# Editing a nanobody against a bacterial response regulator

An arginine on one helix of the target, a DNA-binding response regulator from an Alphaproteobacteria bacterium, stood out at this site. In the starting model it was surrounded by aromatic and polar side chains of the binder, a nanobody.

Target sequence: MNNKVKKMRVLIIDQFDICREGMKAILLQMDEGCEFLEADTIEDGAALAASLDLDLIIIDLDVPEIGSIGMLHKIETSGLKDNIVLFSTLEDYAVMHKAYRMGISAFIAERTKKEITISVFQIVLAGGKYFSPEVISGIPYFESQSSTSRFLVTTEEAPILSKRQFDVLRLLAEGKPNKVIARELNIATGTVKVHIAGILKSLKATNRTQAVSIANHINIL

Starting nanobody: QVKLEESGGGLVQAGGSLRLSCAASGSTSSINFIGWFRQAPGKEREFVADIEWSGDITYYADSVKGRFTIYRDNYKNTVYLQMNSLKPEDTAVYYCNAVVGVIIREYWGQGTQVTVSS

Co-folded model of the target and the binder:
């Protein structure tokens, strides 16, 4: 009996063929007998893997039209359940947190050196989890879209909101104007404005639209 | 390497409030996230809320958003879960959980019972 009979089987999900070829080269350094499954999309990858046991599932999160959170949602509903390793150029703490809570095995920045990447795959194959120390970004992922915005997604301080501030923030997220918020909470419109100002300060947001965007991004409402 | 000690559980009527505390000791500088899971009788343990240790960004399960608030005491290595508008379905053992290091290790507290009567 050949005690080398178990072949490593890896699914690579990346929309770019040349990127998948690069990943294959790295994996072949680890195991010459590695078997590859390839897909452009989560859906196609899940279909390929439906009846197979996989050792690794490697996914590039950097799909601009969907975004990292959207990609995580697709993964969460896909049925893919083996050791999932994510690569991203976006080092966003909120994305990493969601990935961890979904049961993702590793989150690696795309610029990570080959030798470290191989070590991470070995950790994951051994049942461990690895979350890159470079995952915290001081630059919000939507800052590259707006030259006039000065807000940050990550911060040194926790956003500590009072109970009333959470009440106001929830109603802001529903798109309600200040007058409606005031009526629903039975407080003055001026008091709503004060709470909004406190929310903006705590979330380091420049306006109410950005505050709602940040709040959704960090999954507080 | 990290020890977690919960307190603040008890019996409360529906619509009431409780505050849970989790005191962390040991190698606390390596904590990534700290927060709570809960386990109701006959159910699997489920995520409730956690907070980034070095920043204060918070995360909540959908079932508790708007009712529960997690926050940290900057001086005491203690994390609190303020639970408002409690419902009978919130009845569970609440466990503190810390996620630690780059090669991840998890630590758990002993659990504290929360019972919400109708």
């Amino acid at each position: 009996m050949n005690n080398k009979v178990k072949k490593m089987r890896v699914l690579i999900i990346d929309q770019f063929d040349i990127c998948r070829e690069g990943m294959k080269a790295i994996l072949l350094q680890m195991d010459e007998g590695c078997e590859f499954l390839e897909a452009d999309t989560i859906e196609d990858g899940a279909a390929l893997a439906a009846s197979l046991d996989l050792d690794l599932i490697i996914i590039d999160l950097d799909v601009p039209e969907i975004g990292s959170i959207g990609m995580l949602h697709k993964i969460e509903t896909s049925g893919l359940k083996d050791n999932i390793v994510l690569f991203s150029t976006l080092e966003d703490y909120a994305v990493m947190h969601k990935a961890y809570r979904m049961g993702i095995s590793a989150f690696i920045a795309e610029r990570t050196k080959k030798e470290i990447t191989i070590s991470v795959f070995q950790i994951v194959l051994a049942g461990g989890k690895y979350f890159s120390p470079e995952v915290i970004s001081g630059i919000p992922y939507f800052e590259s879209q707006s030259s006039t915005s000065r807000f940050l997604v990550t911060t040194e301080e926790a956003p500590i909101l009072s109970k009333r501030q959470f009440d106001v923030l929830r109603l802001l997220a529903e798109g309600k104007p200040n007058k409606v918020i005031a009526r629903e909470l039975n407080i003055a419109t001026g008091t709503v404005k004060v709470h909004i100002a406190g929310i903006l300060k705590s979330l380091k947001a420049t306006n109410r639209t950005q505050a709602v965007s940040i709040a959704n991004h960090i999954n507080i409402l | 390497q990290v020890k977690l000690e919960e307190s603040g559980g008890g019996l409360v009527q529906a619509g009431g409030s409780l505050r849970l505390s989790c005191a962390a000791s040991g190698s606390t500088s390596s904590i990534n996230f700290i927060g709570w899971f809960r386990q109701a009788p006959g159910k699997e343990r489920e995520f409730v809320a956690d907070i980034e240790w070095s920043g204060d960004i918070t995360y909540y399960a959908d079932s508790v958003k708007g009712r529960f608030t997690i926050y940290r005491d900057n001086y005491k290595n203690t994390v609190y879960l303020q639970m408002n508008s409690l419902k009978p379905e919130d009845t569970a053992v609440y466990y503190c959980n810390a996620v630690v290091g780059v090669i991840i290790r998890e630590y758990w507290g002993q659990g504290t019972q929360v019972t919400v009567s109708s």

All structures and binding effects here were computed rather than measured, and may be mistaken. Numbering runs sequentially along each chain, without an antibody scheme.

That arginine, Arg101, formed a salt bridge with the nanobody's Asp50 and packed against its framework residues Phe37 and Phe47. The target's helical Tyr93, Met96, His97 and Tyr100 lay close by, while the nanobody's CDR3 paired backbone to backbone with the target loop at Lys129 and Phe131. Each mutant was built on, and compared with, the best design so far: the incumbent.

## 1. E52R

The nanobody's Glu52, in CDR2, packed against the target's Tyr93. Introduced into this binder, E52R was a predicted improvement for binding and was carried forward.

Arg52 kept that packing and hydrogen-bonded to the backbone of the target's Ser137. The pose shifted, bringing the binder's Ile57 and Tyr59 against Tyr93 too. Arginine's reach and hydrogen-bond donors may have suited this edge of the site.

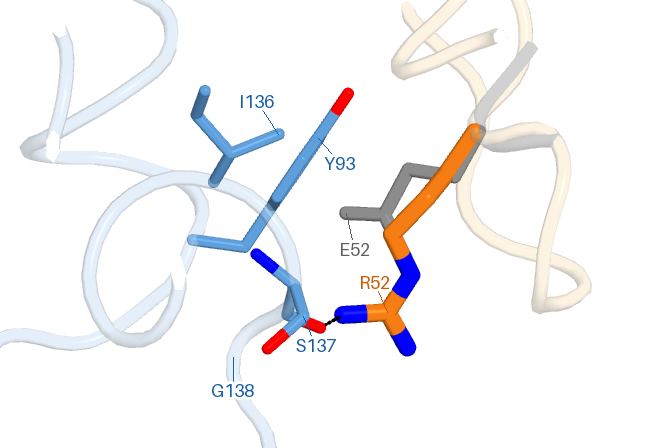
E52R near the target's Tyr93 and Ser137, with the old side chain gray, the new one orange and target residues blue. The close-ups each come from a single predicted structure, whose polar contacts are dashed; the text counts only contacts that most of the models share.

## 2. T28I and V102F

Thr28 in CDR1 had no steady target contact. Val102 in CDR3 packed on the target's Tyr130, Pro133 and Leu152 and shared a backbone hydrogen bond with Phe131. Modelled binding showed a gain over the incumbent, and both edits were kept.

Ile28 stayed clear of the target. In a shifted pose, Phe102 retained Tyr130, Pro133 and the backbone bond. Aromatic rings pack well against proline and tyrosine, a plausible explanation, although neither edit was tested alone.

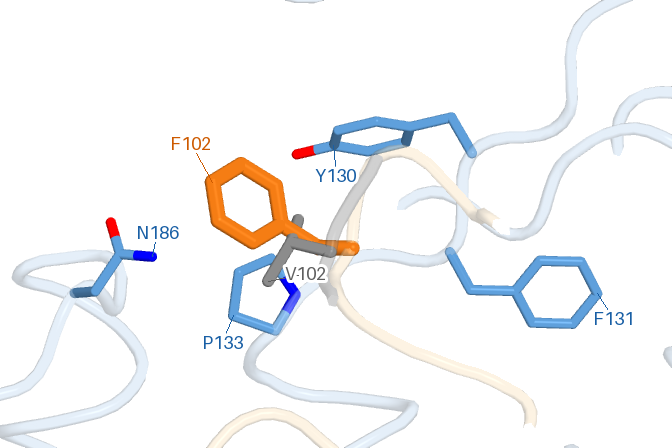
V102F beside the target's Tyr130, Phe131 and Pro133.

## 3. F33S and F102Y

Phe33 in CDR1 packed on the target's Met96, His97, Tyr100 and Arg101, while Phe102 lay against Tyr130 and Pro133. This mutant was predicted to be a far weaker hit than the incumbent.

No reliable pose emerged. Serine could hardly have filled the space of a central aromatic ring, though the hydroxyl added at 102 may also have cost something.

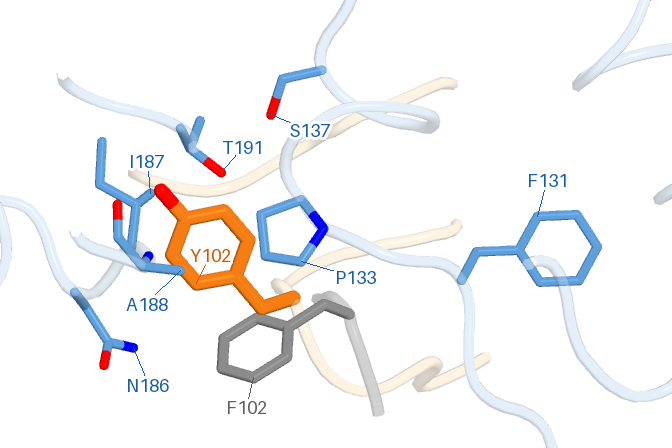
F102Y near the target's Phe131, Pro133 and Asn186.

## 4. D50P, N97K and F102Y

Asp50 in CDR2 hydrogen-bonded to the target's His97 and paired with Arg101, which the binder's Asn97 only grazed. Phe102 rested on Tyr130 and Pro133. The mutant's affinity was estimated to be far below the incumbent's.

Its placement was uncertain. Proline removed the acid and could have distorted the strand, while lysine probably put a positive charge near the target's arginine. The effect of Tyr102 again could not be separated.

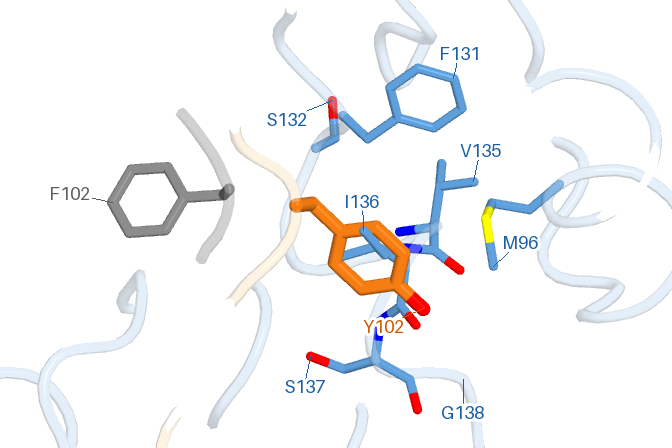
F102Y with the target's Phe131, Ser132 and Ile136.

## 5. N32F, R52F and I104F

Asn32 in CDR1 touched the target's Ile136, and Arg52 its Tyr93. Ile104 in CDR3 packed on Tyr100, Lys129 and Phe131, with a backbone bond to Lys129. The computed effect on binding was a large reduction.

The complex could not be modelled with confidence. The rigid rings may have crowded the interface, particularly where Ile104 had been fitted among target side chains.

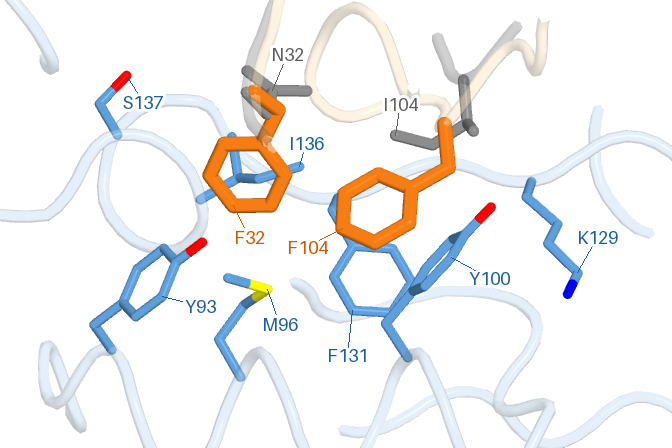
I104F and N32F near the target's Tyr100, Lys129, Phe131 and Ile136.

## 6. R52V and E106W

Arg52 lay against the target's Tyr93, and Glu106 in CDR3 hydrogen-bonded to Tyr100. Together, these edits were a major predicted setback for binding.

No dependable pose was found. Valine lacks arginine's reach, and tryptophan cannot accept a hydrogen bond as a carboxylate does, so either edit could have been responsible.

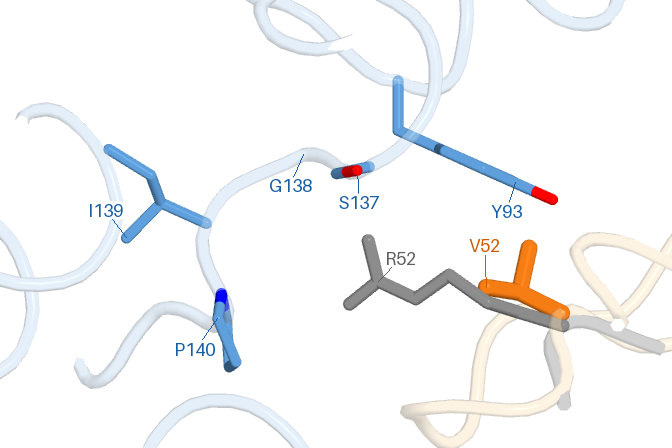
R52V near the target's Tyr93, Ser137 and Ile139.

## 7. F33L, I57V and Y59Q

Phe33 spanned the target helix from Met96 to Arg101. In CDR2, Ile57 touched the target's Tyr93, and Tyr59 both Tyr93 and His97. Predicted binding showed a heavy loss relative to the incumbent.

Val57 and Gln59 kept the same partners, but Leu33 reached only Tyr93. The pose moved, with the binder's Phe47 meeting His97 and Arg52 meeting Ser137. These additions apparently could not replace the ring's broad packing, though the smaller CDR2 residues may have contributed.

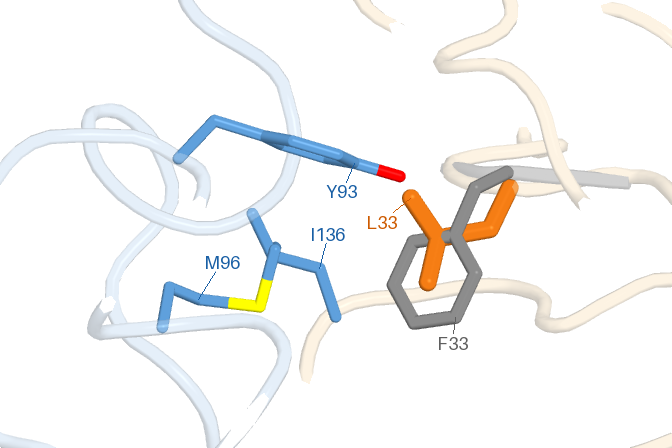
F33L beside the target's Tyr93, Met96 and Ile136.

## 8. F102M

Phe102 packed on the target's Tyr130 and Pro133 and bonded to the Phe131 backbone. With methionine there, the binder was a weaker predicted hit than the incumbent.

The pose shifted, yet Met102 kept all those partners, so the contacts alone did not explain the drop. A flexible chain may pay more to become ordered than a flat ring does.

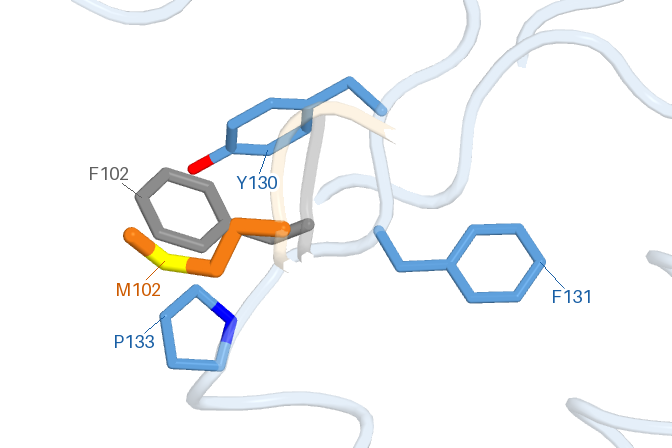
F102M against the target's Tyr130, Phe131 and Pro133.

## 9. N32L, V99D and I104Y

Asn32 contacted the target's Ile136. In CDR3, Val99 and Ile104 both packed on Tyr100, with Ile104 also meeting Lys129 and Phe131. Estimated affinity was much lower than the incumbent's.

The model settled on no convincing arrangement. Aspartate brought charge to a hydrophobic contact, and tyrosine may have been too bulky at 104, as suspected for phenylalanine. Leu32's part remained unknown.

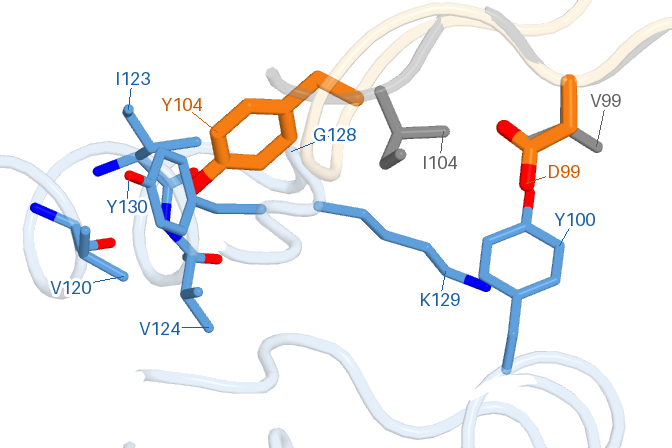
I104Y and V99D near the target's Tyr100, Ile123 and Lys129.

## 10. R52N, V99I and F102V

Arg52 packed on the target's Tyr93, Val99 on Tyr100, and Phe102 on Tyr130 and Pro133. Judged against the incumbent, predicted binding fell sharply.

Asn52 only brushed Tyr93, while Ile99 and Val102 retained their partners. In the shifted pose, the binder's Tyr59 packed on the target's Ala94 and hydrogen-bonded to the Tyr93 and Ala94 backbones, but Phe33 lost Arg101. The new bonds seemingly did not offset poorer packing.

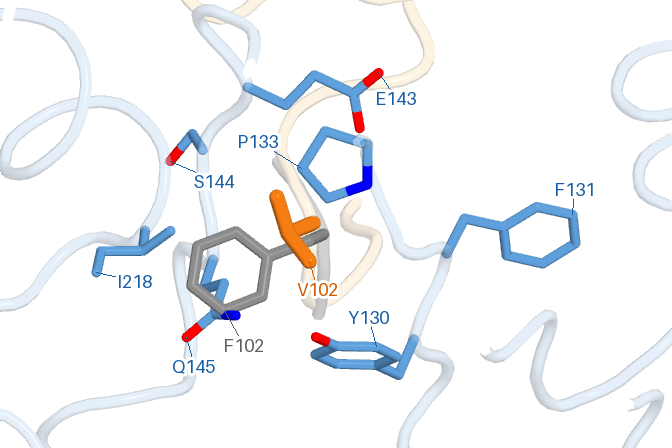
F102V beside the target's Tyr130, Phe131 and Pro133.

## 11. N32A and V99I

Asn32 sat against the target's Ile136, and Val99 against Tyr100. Introducing this pair was a severe setback for modelled binding.

No trustworthy pose resulted, and the earlier contacts offered little explanation. Alanine may have loosened CDR1, or isoleucine's extra carbon may have disturbed the fit at Tyr100. Ile99 had still yielded a pose in mutant 10, so it did not preclude one.

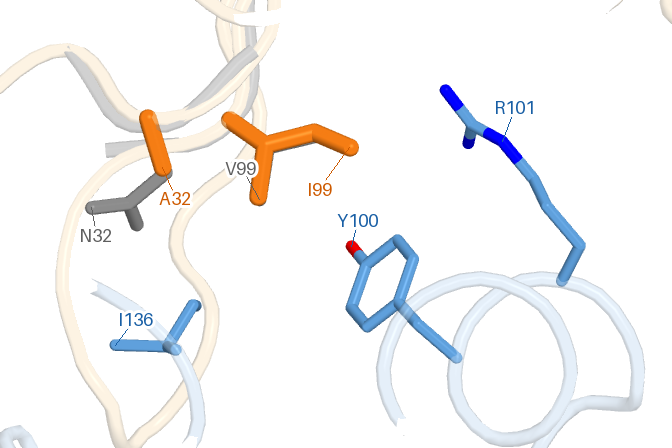
N32A and V99I near the target's Tyr100, Arg101 and Ile136.

## 12. F33Y, D50Q and I57L

Phe33 and Asp50 both engaged the target's His97 and Arg101, and Ile57 touched Tyr93. The computed result was a large loss of binding relative to the incumbent.

The binder could not be placed reliably. Glutamine can hydrogen-bond but cannot form a salt bridge, and Tyr33 added a hydroxyl to a well-packed spot. Either seemed a likelier cause than Leu57, though none was isolated.

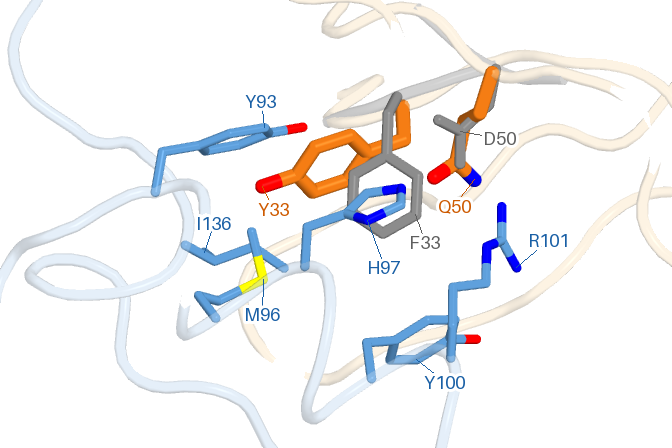
F33Y and D50Q near the target's Met96, His97, Tyr100 and Arg101.

## 13. S29Q and D50V

Ser29 in CDR1 made no lasting target contact, whereas Asp50 held the target's His97 and Arg101. This mutant was expected to be a much weaker hit than the incumbent.

Its pose was unresolved. Valine would leave both polar target residues without their acidic partner. With Ser29 outside the interface, this was the clearest hint that position 50 needed its charge.

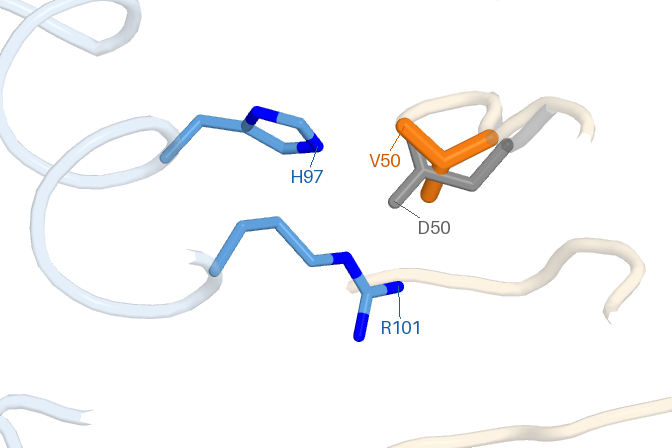
D50V facing the target's His97 and Arg101.

## 14. F33L, Y59I and F102W

Phe33 covered the target helix around His97, Tyr59 met its Tyr93 and His97, and Phe102 met Tyr130 and Pro133. Affinity was estimated to be far lower than the incumbent's.

The pose shifted. Trp102 additionally reached the target's Tyr141 and Ile218, Ile59 kept its partners, and the binder's Phe47 gained His97. Leu33, however, only skimmed Tyr93, His97 and Arg101. As in mutant 7, leucine seemed a poor substitute for the ring.

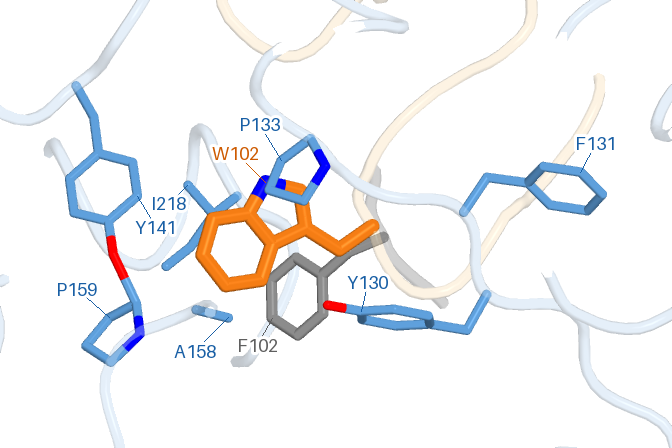
F102W among the target's Tyr130, Pro133, Tyr141 and Ile218.

## 15. D56T and F102W

Asp56 in CDR2 had no regular target partner, while Phe102 packed on the target's Tyr130 and Pro133. The predicted effect on binding was a reduction.

Thr56 also stayed off the target. Trp102 kept Pro133 and the backbone bond but traded Tyr130 for Tyr141. As the pose moved, the binder's Arg52 bonded to the Ser137 backbone and Tyr59 touched Ala94. The larger ring may have fitted less neatly, although an effect of Thr56 could not be excluded.

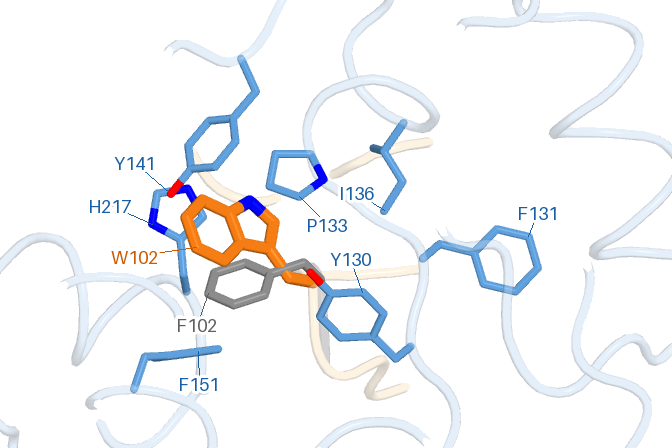
F102W near the target's Tyr130, Pro133 and Tyr141.

## 16. F102I

Phe102 lay on the target's Tyr130 and Pro133, its backbone paired with Phe131. Introduced alone, F102I was a setback for predicted binding.

Ile102 preserved those contacts without a notable change of pose. Taken with methionine, this suggested that hydrophobicity was not enough and that the ring's flat shape mattered.

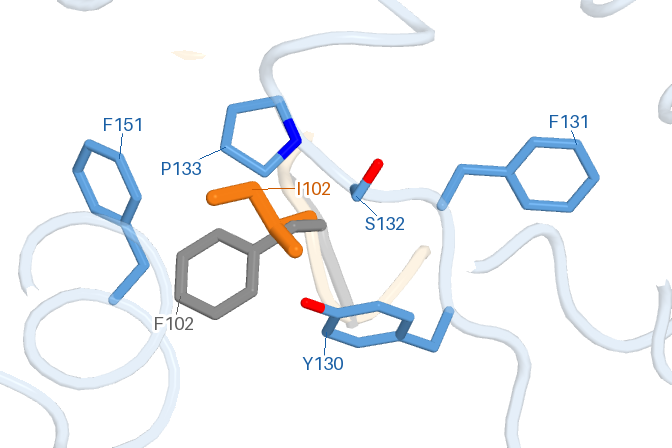
F102I beside the target's Tyr130, Phe131 and Pro133.

## 17. S30T, S54M and R105V

Ser30 in CDR1, Ser54 in CDR2 and Arg105 in CDR3 all lacked steady target contacts. Modelled binding showed a gain over the incumbent, and all three edits were kept.

In a shifted pose, Met54 packed on the target's Ile139, while Thr30 and Val105 remained out of contact. The added hydrophobic packing was the most visible explanation, but the other edits could have helped by shaping their loops.

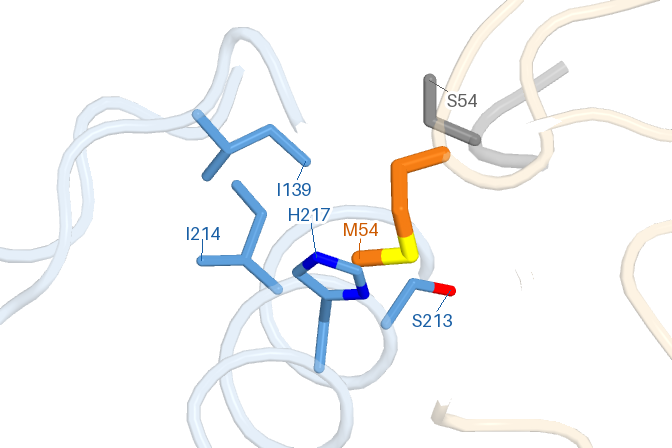
S54M near the target's Ile139, Ile214 and His217.

## What the predictions favored

Mutant 17 was the best design overall, carrying T28I, S30T, E52R, S54M, V102F and R105V. It had a confidently modelled interface and was predicted to bind far better than the starting nanobody.

Final nanobody: QVKLEESGGGLVQAGGSLRLSCAASGSISTINFIGWFRQAPGKEREFVADIRWMGDITYYADSVKGRFTIYRDNYKNTVYLQMNSLKPEDTAVYYCNAVVGFIIVEYWGQGTQVTVSS

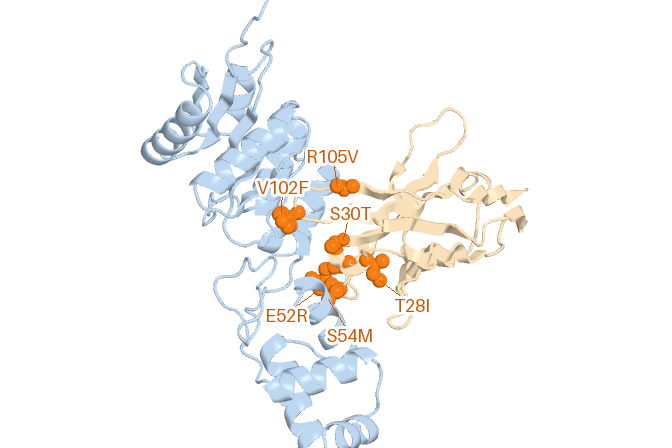
The final complex, with the target pale blue, the binder pale orange and side chains that differ from the start as orange spheres.

On the target helix, the predictions favored an acid at binder position 50 for His97 and Arg101, and phenylalanine at 33 against Met96, Tyr100 and Arg101, supported by the framework's Phe37 and Phe47. The target's Tyr93 was covered by Arg52, Ile57 and Tyr59, and its Tyr100 by the compact Val99 and Ile104, with a hydrogen bond from Glu106.

Along the target loop, they favored CDR3 backbone pairing with Lys129 and Phe131, and phenylalanine at 102 against Tyr130 and Pro133. At the margins, the binder's Asn32 met Ile136, and Met54 offered a hydrophobic partner for Ile139.

Single edits argued against methionine or isoleucine at 102. Evidence from combined edits was less certain, but pointed away from neutralizing Asp50, replacing Phe33, shortening Arg52, altering Asn32 or Val99, or placing bulky rings at 104 and 106.